Engineer: The site on this peroxiredoxin from Betaproteobacteria mixes small, nonpolar helical side chains with acidic ones. How does a nanobody cover the greasy surface while accommodating charges that prefer water?

The target is: MTPARGGLALMVWSCGPGDAERAATPFVVAQAAAALDLEVEMLFTARSVHWLLAAQQGTKLGFGSEQLPVRDYLQACADAGVRILACSQALAARGLGRDALASQCAGLGGTVAFVERTQDPRWRALVF

The starting nanobody is: QVQLVESGGGLVQAGDSLRVSCAGSGFPFDFLALGWFRQAPGKEREFVASIIAVGKTKYADSVRGRFTISRDNAESMMYLQMNSLKPEDTAVYYCAAHLLFAVLRRSPDDYHYWGQGTQVTVSS

Modelled complex:
């Protein structure tokens, strides 16, 4: 019997507008995990849901002078099979719905689903 | 600032082997996705091969089975071993890198940094 593929669940909550380096770090980890053939989910909540907004796709992330638009990070992760989820409560708190999200976003998610990942022995969870 | 410098080009005969190298500096090499491209006179720059830090690779169909891309992150080096060379392999070979380090890309437009190129000439 072949073991099931391992998974990595990332909660991204602490980075908001103007913190390009902190905001890049969860994308770097997600890309590395996907390259290692892990199943990857990212949940953006609190002020970090900002990075999933369609209107913010040109905003740059990165380390020092080596920065790229967030759309490049999102597209690379989506192309690698990373499921990118926006917290519905965080959107509602901003007066926004699903129609405000970037096309790379796979859908809405929430804290209950994230906690379920932390209880699944095939998954590891990281919080950013 | 990321800098890339190619070396090892030269003139060889058809059927020969040649190894070209790319030395990187100015950024942690294992956080770069890397590629080789080539450009013959009068033609557009074309994809040859790419490699990411975990060792996954892609090759153009025209070189698969003959060329091998590799990297040594500790020494900040990338290599292209070219075997069974043909006159149609004649080109300037360019080292390239992009910041989405875990993603393989084939388009020159996806690469952010480029070397100056090294000439490879294969005579019949």
């Amino acid at each position: 019997m072949t073991p099931a593929r391992g998974g990595l669940a990332l909660m991204v909550w602490s980075c908001g507008p103007g913190d390009a380096e902190r905001a890049a770090t969860p994308f770097v980890v997600a890309q590395a995990a996907a390259a290692l053939d892990l199943e990857v989910e990212m949940l953006f909540t609190a002020r970090s849901v900002h990075w999933l907004l369609a209107a913010q796709q040109g905003t740059k992330l990165g380390f020092g002078s080596e920065q790229l638009p967030v759309r490049d990070y999102l597209q690379a992760c989506a192309d690698a099979g990373v499921r990118i989820l926006a917290c519905s409560q965080a959107l509602a708190a901003r007066g926004l719905g699903r129609d405000a999200l970037a096309s790379q976003c796979a859908g809405l998610g929430g804290t209950v689903a994230f906690v379920e990942r932390t209880q699944d022995p095939r998954w590891r969870a990281l919080v950013f | 600032q990321v800098q890339l410098v190619e070396s090892g080009g030269g003139l060889v005969q058809a059927g020969d082997s040649l190894r070209v190298s790319c030395a990187g500096s100015g950024f942690p090499f294992d956080f770069l996705a890397l590629g080789w491209f080539r450009q013959a006179p009068g033609k557009e720059r074309e994809f040859v091969a790419s490699i990411i830090a975990v060792g996954k690779t892609k090759y153009a169909d025209s070189v698969r089975g003959r060329f091998t891309i590799s990297r040594d992150n500790a020494e900040s080096m990338m290599y292209l071993q070219m075997n069974s060379l043909k006159p149609e392999d004649t080109a300037v070979y360019y080292c390239a890198a992009h910041l989405l380090f875990a993603v393989l890309r084939r388009s020159p437009d996806d690469y952010h940094y480029w070397g100056q190129g090294t000439q490879v000439t294969v005579s019949s």

Analyst: It starts with CDR3 residues L100 and F101 against the helices, while its K56, R105 and Y113 meet acids. Numbering is sequential along each chain. All structures and outcomes here are computed predictions, unconfirmed by experiment.

Engineer: Nanobody F27 rests on target E66, and A102 on target Q31. Is predicted binding worse or better with F27→Y/A102→T?

Analyst: Worse, so the parent sequence stays. No reliable pose emerges, leaving the effects of the added hydroxyls and threonine's branching unresolved.

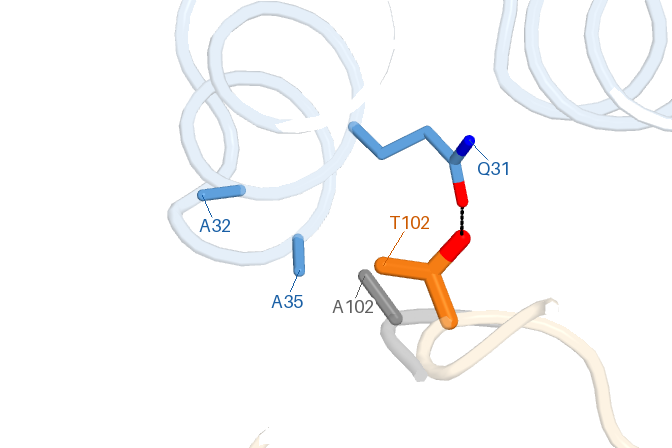
A102→T beside target Q31, A32 and A35, with the old side chain gray, the new one orange and target residues blue. Throughout, dashed lines are the polar contacts of just the one model drawn; a bond that most other predictions lack is treated as absent in the text.

Engineer: Is A102→Y/R105→I a predicted upgrade? A102 touches target Q31, and R105 forms a salt bridge with target D79.

Analyst: No, a downgrade, with uncertain placement. Tyrosine may crowd the helix, and isoleucine cannot pair with an acid.

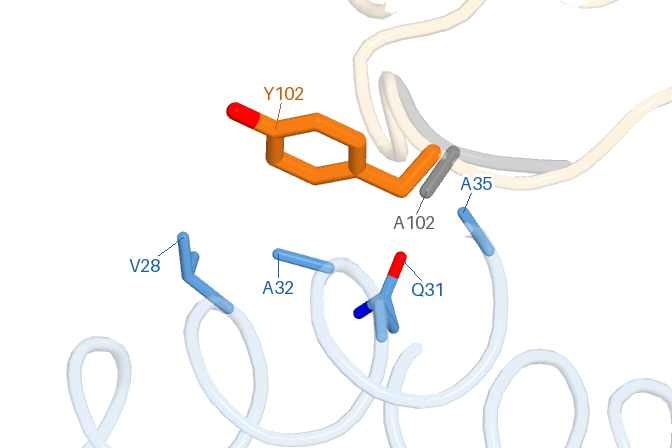
A102→Y near target V28, Q31, A32 and A35.

Engineer: F31 lies against target V28, while Y113 touches and hydrogen-bonds to target E66. Is the F31→L/Y113→H variant expected to bind worse?

Analyst: No, better, and it becomes the parent sequence. L31 only grazes target V28, H113 keeps the hydrogen bond, and the nanobody's V2 backbone gains another to target E66. Smaller side chains may let it settle closer, though neither change can be credited alone.

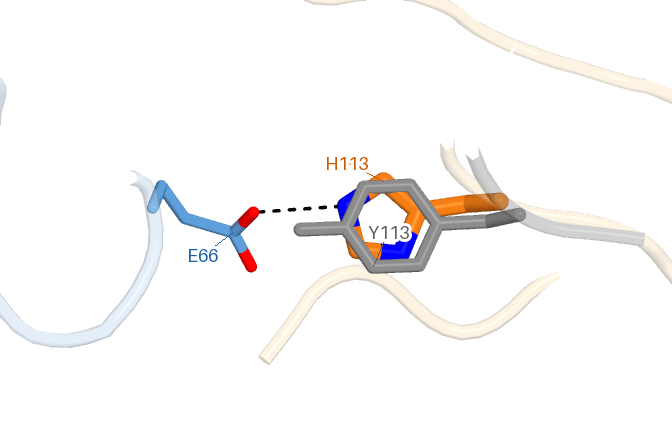
Y113→H beside target E66.

Engineer: V54 contacts target A35, and K56 pairs with target D37. Is modelled binding worse or better with V54→N/K56→L?

Analyst: Far worse, without a dependable pose. Putting an amide against a nonpolar patch while removing a salt bridge plausibly mismatches both partners.

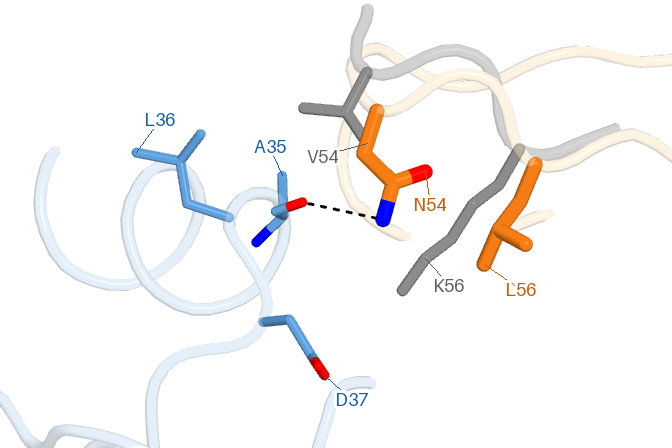
V54→N/K56→L near target A35, L36 and D37.

Engineer: L99 sits against target E66 and L68, and H113 hydrogen-bonds to that glutamate. Is L99→M/H113→N a computed upgrade?

Analyst: No, a large downgrade. The geometry is uncertain, but methionine's flexibility or asparagine's shorter reach might loosen the fit around target E66.

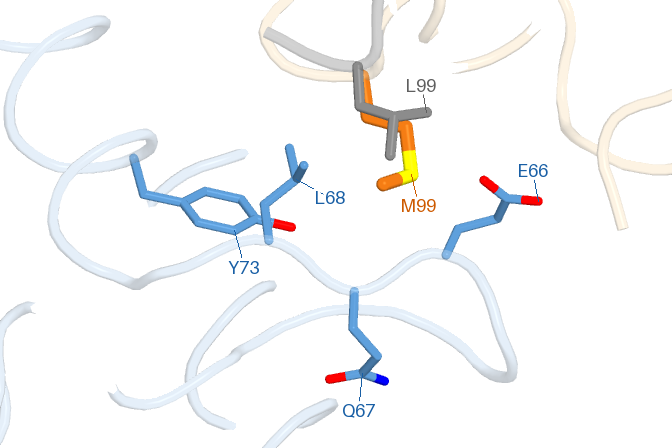
L99→M among target E66, Q67, L68 and Y73.

Engineer: Is the L99→R/R105→L variant predicted to bind worse? It replaces that same leucine and the arginine paired with target D79.

Analyst: Yes, far worse, and no convincing arrangement appears. Despite the nearby acid, a charge may be unwelcome against target L68, and the original salt bridge is also removed.

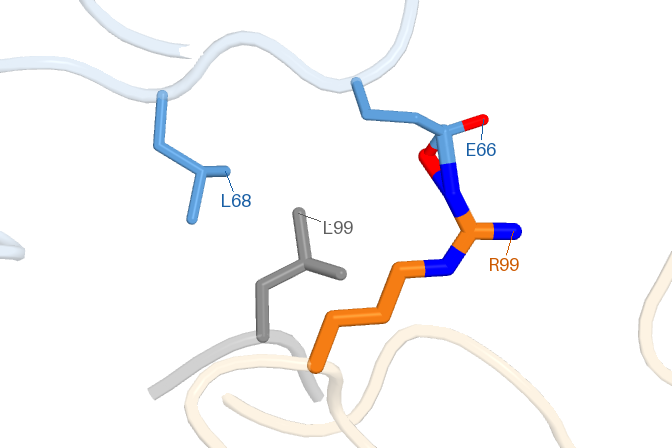
L99→R beside target E66 and L68.

Engineer: L31 brushes target V28, and L99 still meets target E66 and L68. Is predicted binding worse or better with L31→F/L99→P?

Analyst: Worse, with no trustworthy pose. Proline could distort CDR3 by restricting its backbone, while phenylalanine may undo part of the earlier gain.

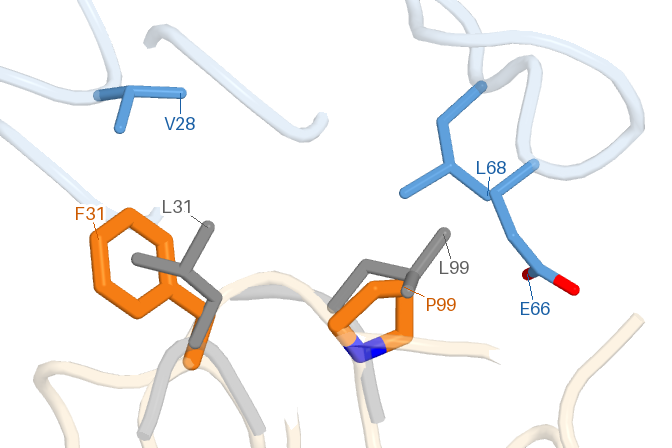
L31→F/L99→P near target V28, E66 and L68.

Engineer: P28 has no lasting target contact, and V54 touches target A35. Is P28→S/V54→I an upgrade in the predictions?

Analyst: No, more of a sidegrade, so it isn't kept. S28 makes no steady contact either, and I54 still touches target A35, suggesting room for a similar branched hydrocarbon.

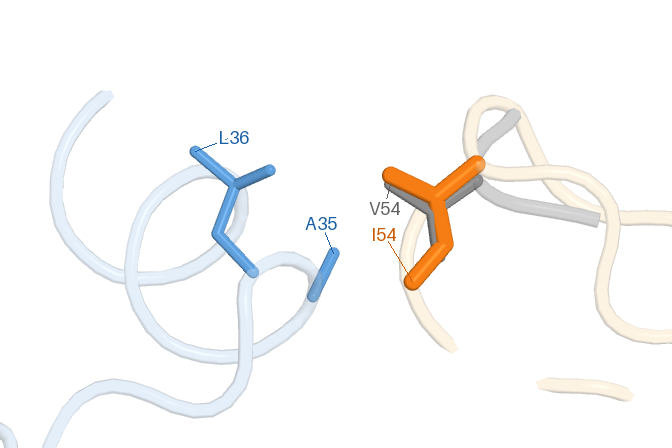
V54→I beside target A35 and L36.

Engineer: L100 nestles among target L68, D72, Y73 and A76, and V103 also touches that alanine. Is the L100→F/V103→Y variant expected to bind worse?

Analyst: Yes, worse. Its placement is unresolved, but two aromatic rings may overfill the space along this helix.

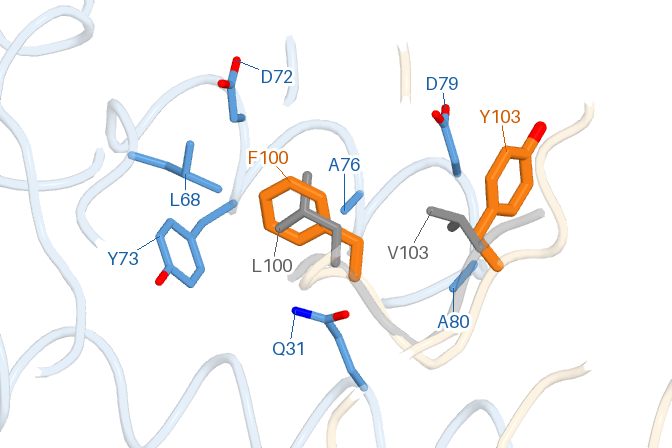
L100→F/V103→Y near target L68, D72, Y73, A76 and D79.

Engineer: Take both leucines, L99 on target E66 and L68, and L100 in that niche. Is modelled binding worse or better with L99→Y/L100→K?

Analyst: Worse. Y99 keeps only target L68, while K100 touches target A76 and pairs with target D79. CDR1 and CDR2 gain contacts, but the nanobody loses its V2 and F101 backbone hydrogen bonds and its V103 packing. A new salt bridge apparently cannot repay the disrupted fit.

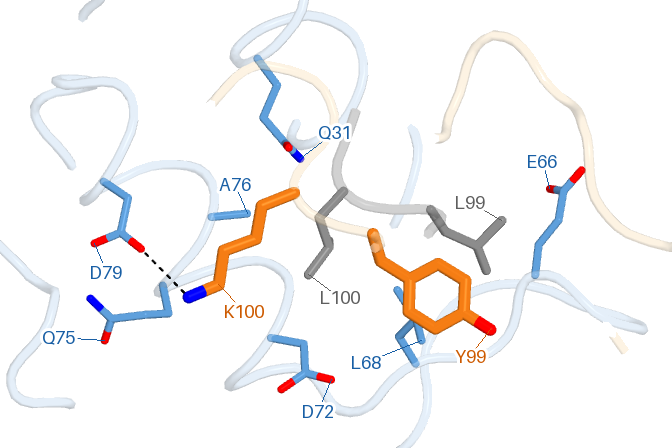
L99→Y/L100→K near target E66, L68, D72, A76 and D79.

Engineer: F27 leans on target E66, and V103 on target A76. Is F27→Y/V103→A a predicted upgrade?

Analyst: Yes, a large upgrade, and both changes enter the parent sequence. Y27 stays on target E66, while A103 has no steady contact. Nanobody K56 gains a hydrogen bond to the target A35 backbone, H113 now also presses against target E66, and R105 loses its salt bridge. Trimming position 103 may let the nanobody reseat. Since Y27 also appears in an earlier losing design, its own contribution is unclear.

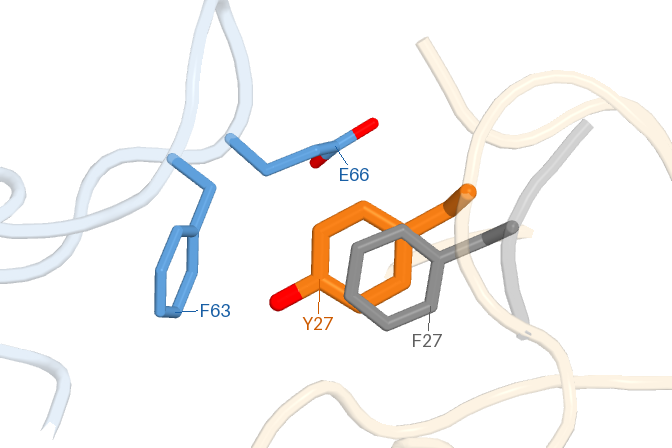
F27→Y beside target F63 and E66.

Engineer: L31 now rests on target V28, with H113 touching and hydrogen-bonding to target E66. Is the L31→N/H113→Y variant expected to bind worse?

Analyst: Yes, far worse, with no reliable pose. Asparagine may suit valine poorly, and the larger tyrosine may not fit the adjusted interface.

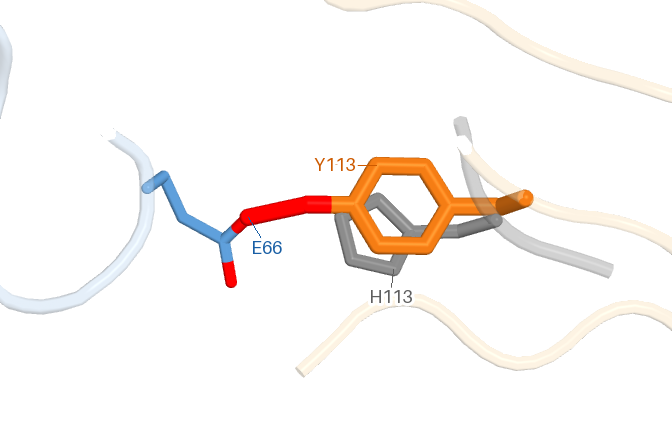
H113→Y beside target E66.

Engineer: Is predicted binding worse or better with L31→M/D110→E? L31 contacts target V28, whereas D110 has no regular partner on the target.

Analyst: Worse. M31 still reaches target V28 and E110 remains unengaged, but H113 loses its packing against target E66. A small shift in seating might be responsible.

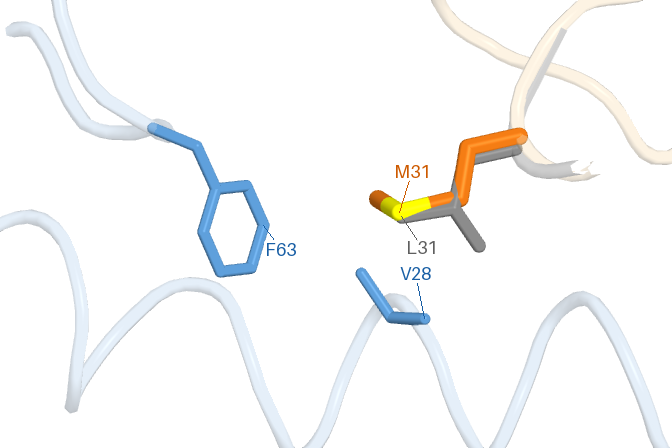
L31→M near target V28 and F63.

Engineer: A53 makes no consistent target contact, and H112 lies on target L68. Is A53→V/H112→N a computed upgrade?

Analyst: No, a large downgrade. Neither new residue holds a contact, and nanobody L31 and H113 lose their packing too. The histidine ring may brace the interface, although valine could also disturb CDR2.

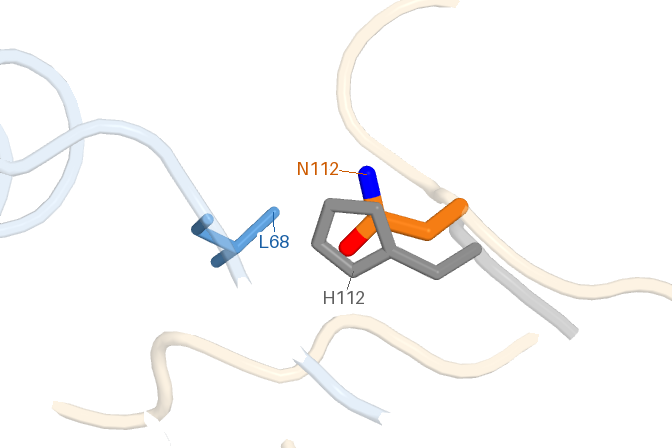
H112→N near target L68.

Engineer: F101 covers target V28, Q31 and A32, with a backbone hydrogen bond to that glutamine. H113 still engages target E66. Is the F101→M/H113→R variant predicted to bind worse?

Analyst: Yes, far worse. M101 retains only target A32, while R113 forms a salt bridge with target E66. Charge pairing seems a poor substitute for the close fit of the two rings.

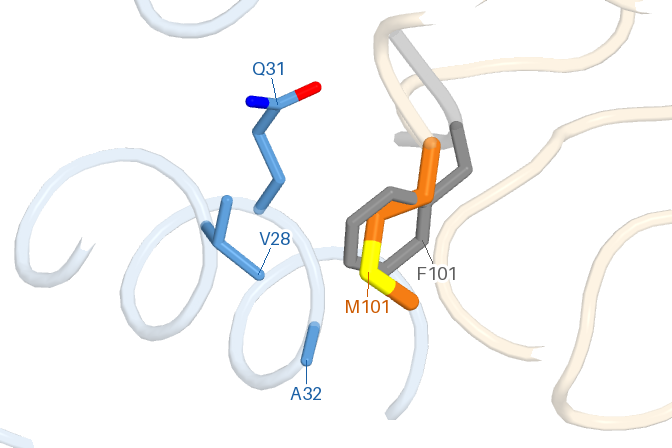
F101→M beside target V28, Q31 and A32.

Engineer: With L99 on target E66 and L68, and F101 on that helical patch, is modelled binding worse or better with L99→M/F101→R?

Analyst: Far worse, and the pose is uncertain. Burying arginine against valine and alanine is probably costly, though methionine may contribute.

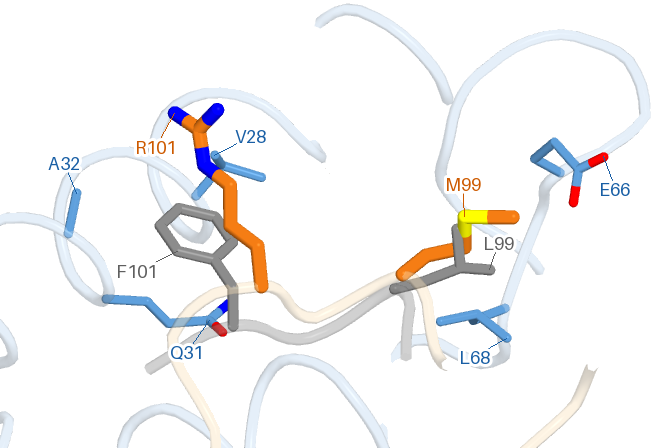
L99→M/F101→R near target V28, Q31, A32, E66 and L68.

Engineer: V54 meets target A35 and L36, and L100 meets target L68, D72, Y73 and A76. Is V54→W/L100→V a predicted upgrade?

Analyst: No, a large downgrade, without a credible pose. Tryptophan may be too bulky and valine too short, even though both are hydrophobic.

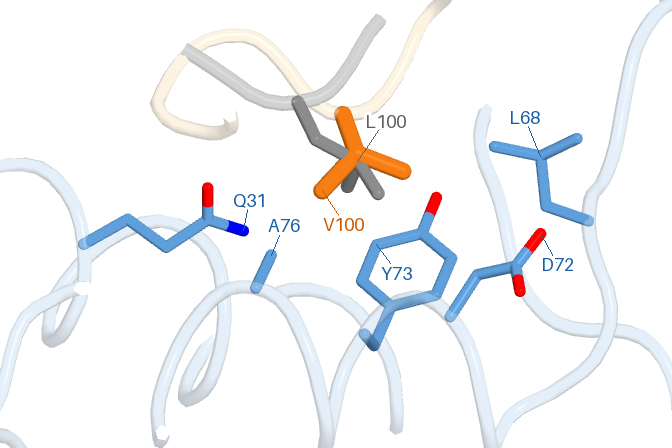
L100→V among target Q31, L68, D72, Y73 and A76.

Engineer: Neither L104 nor D110 steadily touches the target. Is the L104→P/D110→E variant expected to bind worse?

Analyst: No, better, and both changes are kept. Neither new residue engages the target, so contacts don't explain the gain. Proline might hold CDR3 in a useful shape, but its effect isn't isolated.

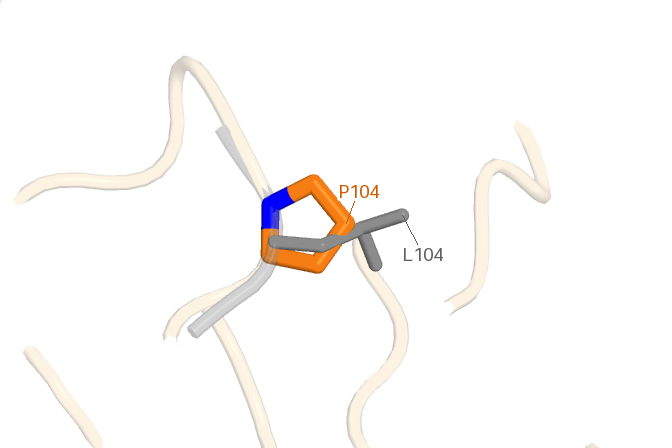
L104→P, with no target residue close enough to draw.

Engineer: Which design comes out best overall?

Analyst: The one carrying F27→Y/F31→L/V103→A/L104→P/D110→E/Y113→H. It is predicted to bind far better than the start, with a confidently modelled interface.

Its sequence is: QVQLVESGGGLVQAGDSLRVSCAGSGYPFDLLALGWFRQAPGKEREFVASIIAVGKTKYADSVRGRFTISRDNAESMMYLQMNSLKPEDTAVYYCAAHLLFAAPRRSPDEYHHWGQGTQVTVSS

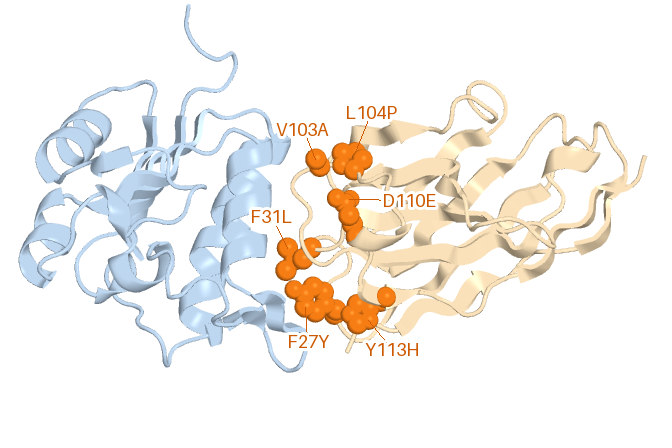
The final complex, with the target pale blue, the nanobody pale orange and side chains that differ from the start as orange spheres.

Engineer: What does this target want from a binder?

Analyst: The predictions favor a closely sized nonpolar core in CDR3: leucine at 99 against target E66 and L68, leucine at 100 among target L68, D72, Y73 and A76, and phenylalanine at 101 over target V28, Q31 and A32. Small residues at 102 and 103 and proline at 104 accompany the best fit.

Around that core, they favor surrounding target E66 with the nanobody's Y27, H113 and V2 backbone, placing H112 on target L68, and keeping leucine at 31. In CDR2, a modest branched side chain at 54 suits target A35 and L36, while lysine at 56 suits target D37.

They disfavor charges in the core, extra bulk along the helices, and trading snug packing for salt bridges. Because every design changes two residues, these single-position preferences remain inferences.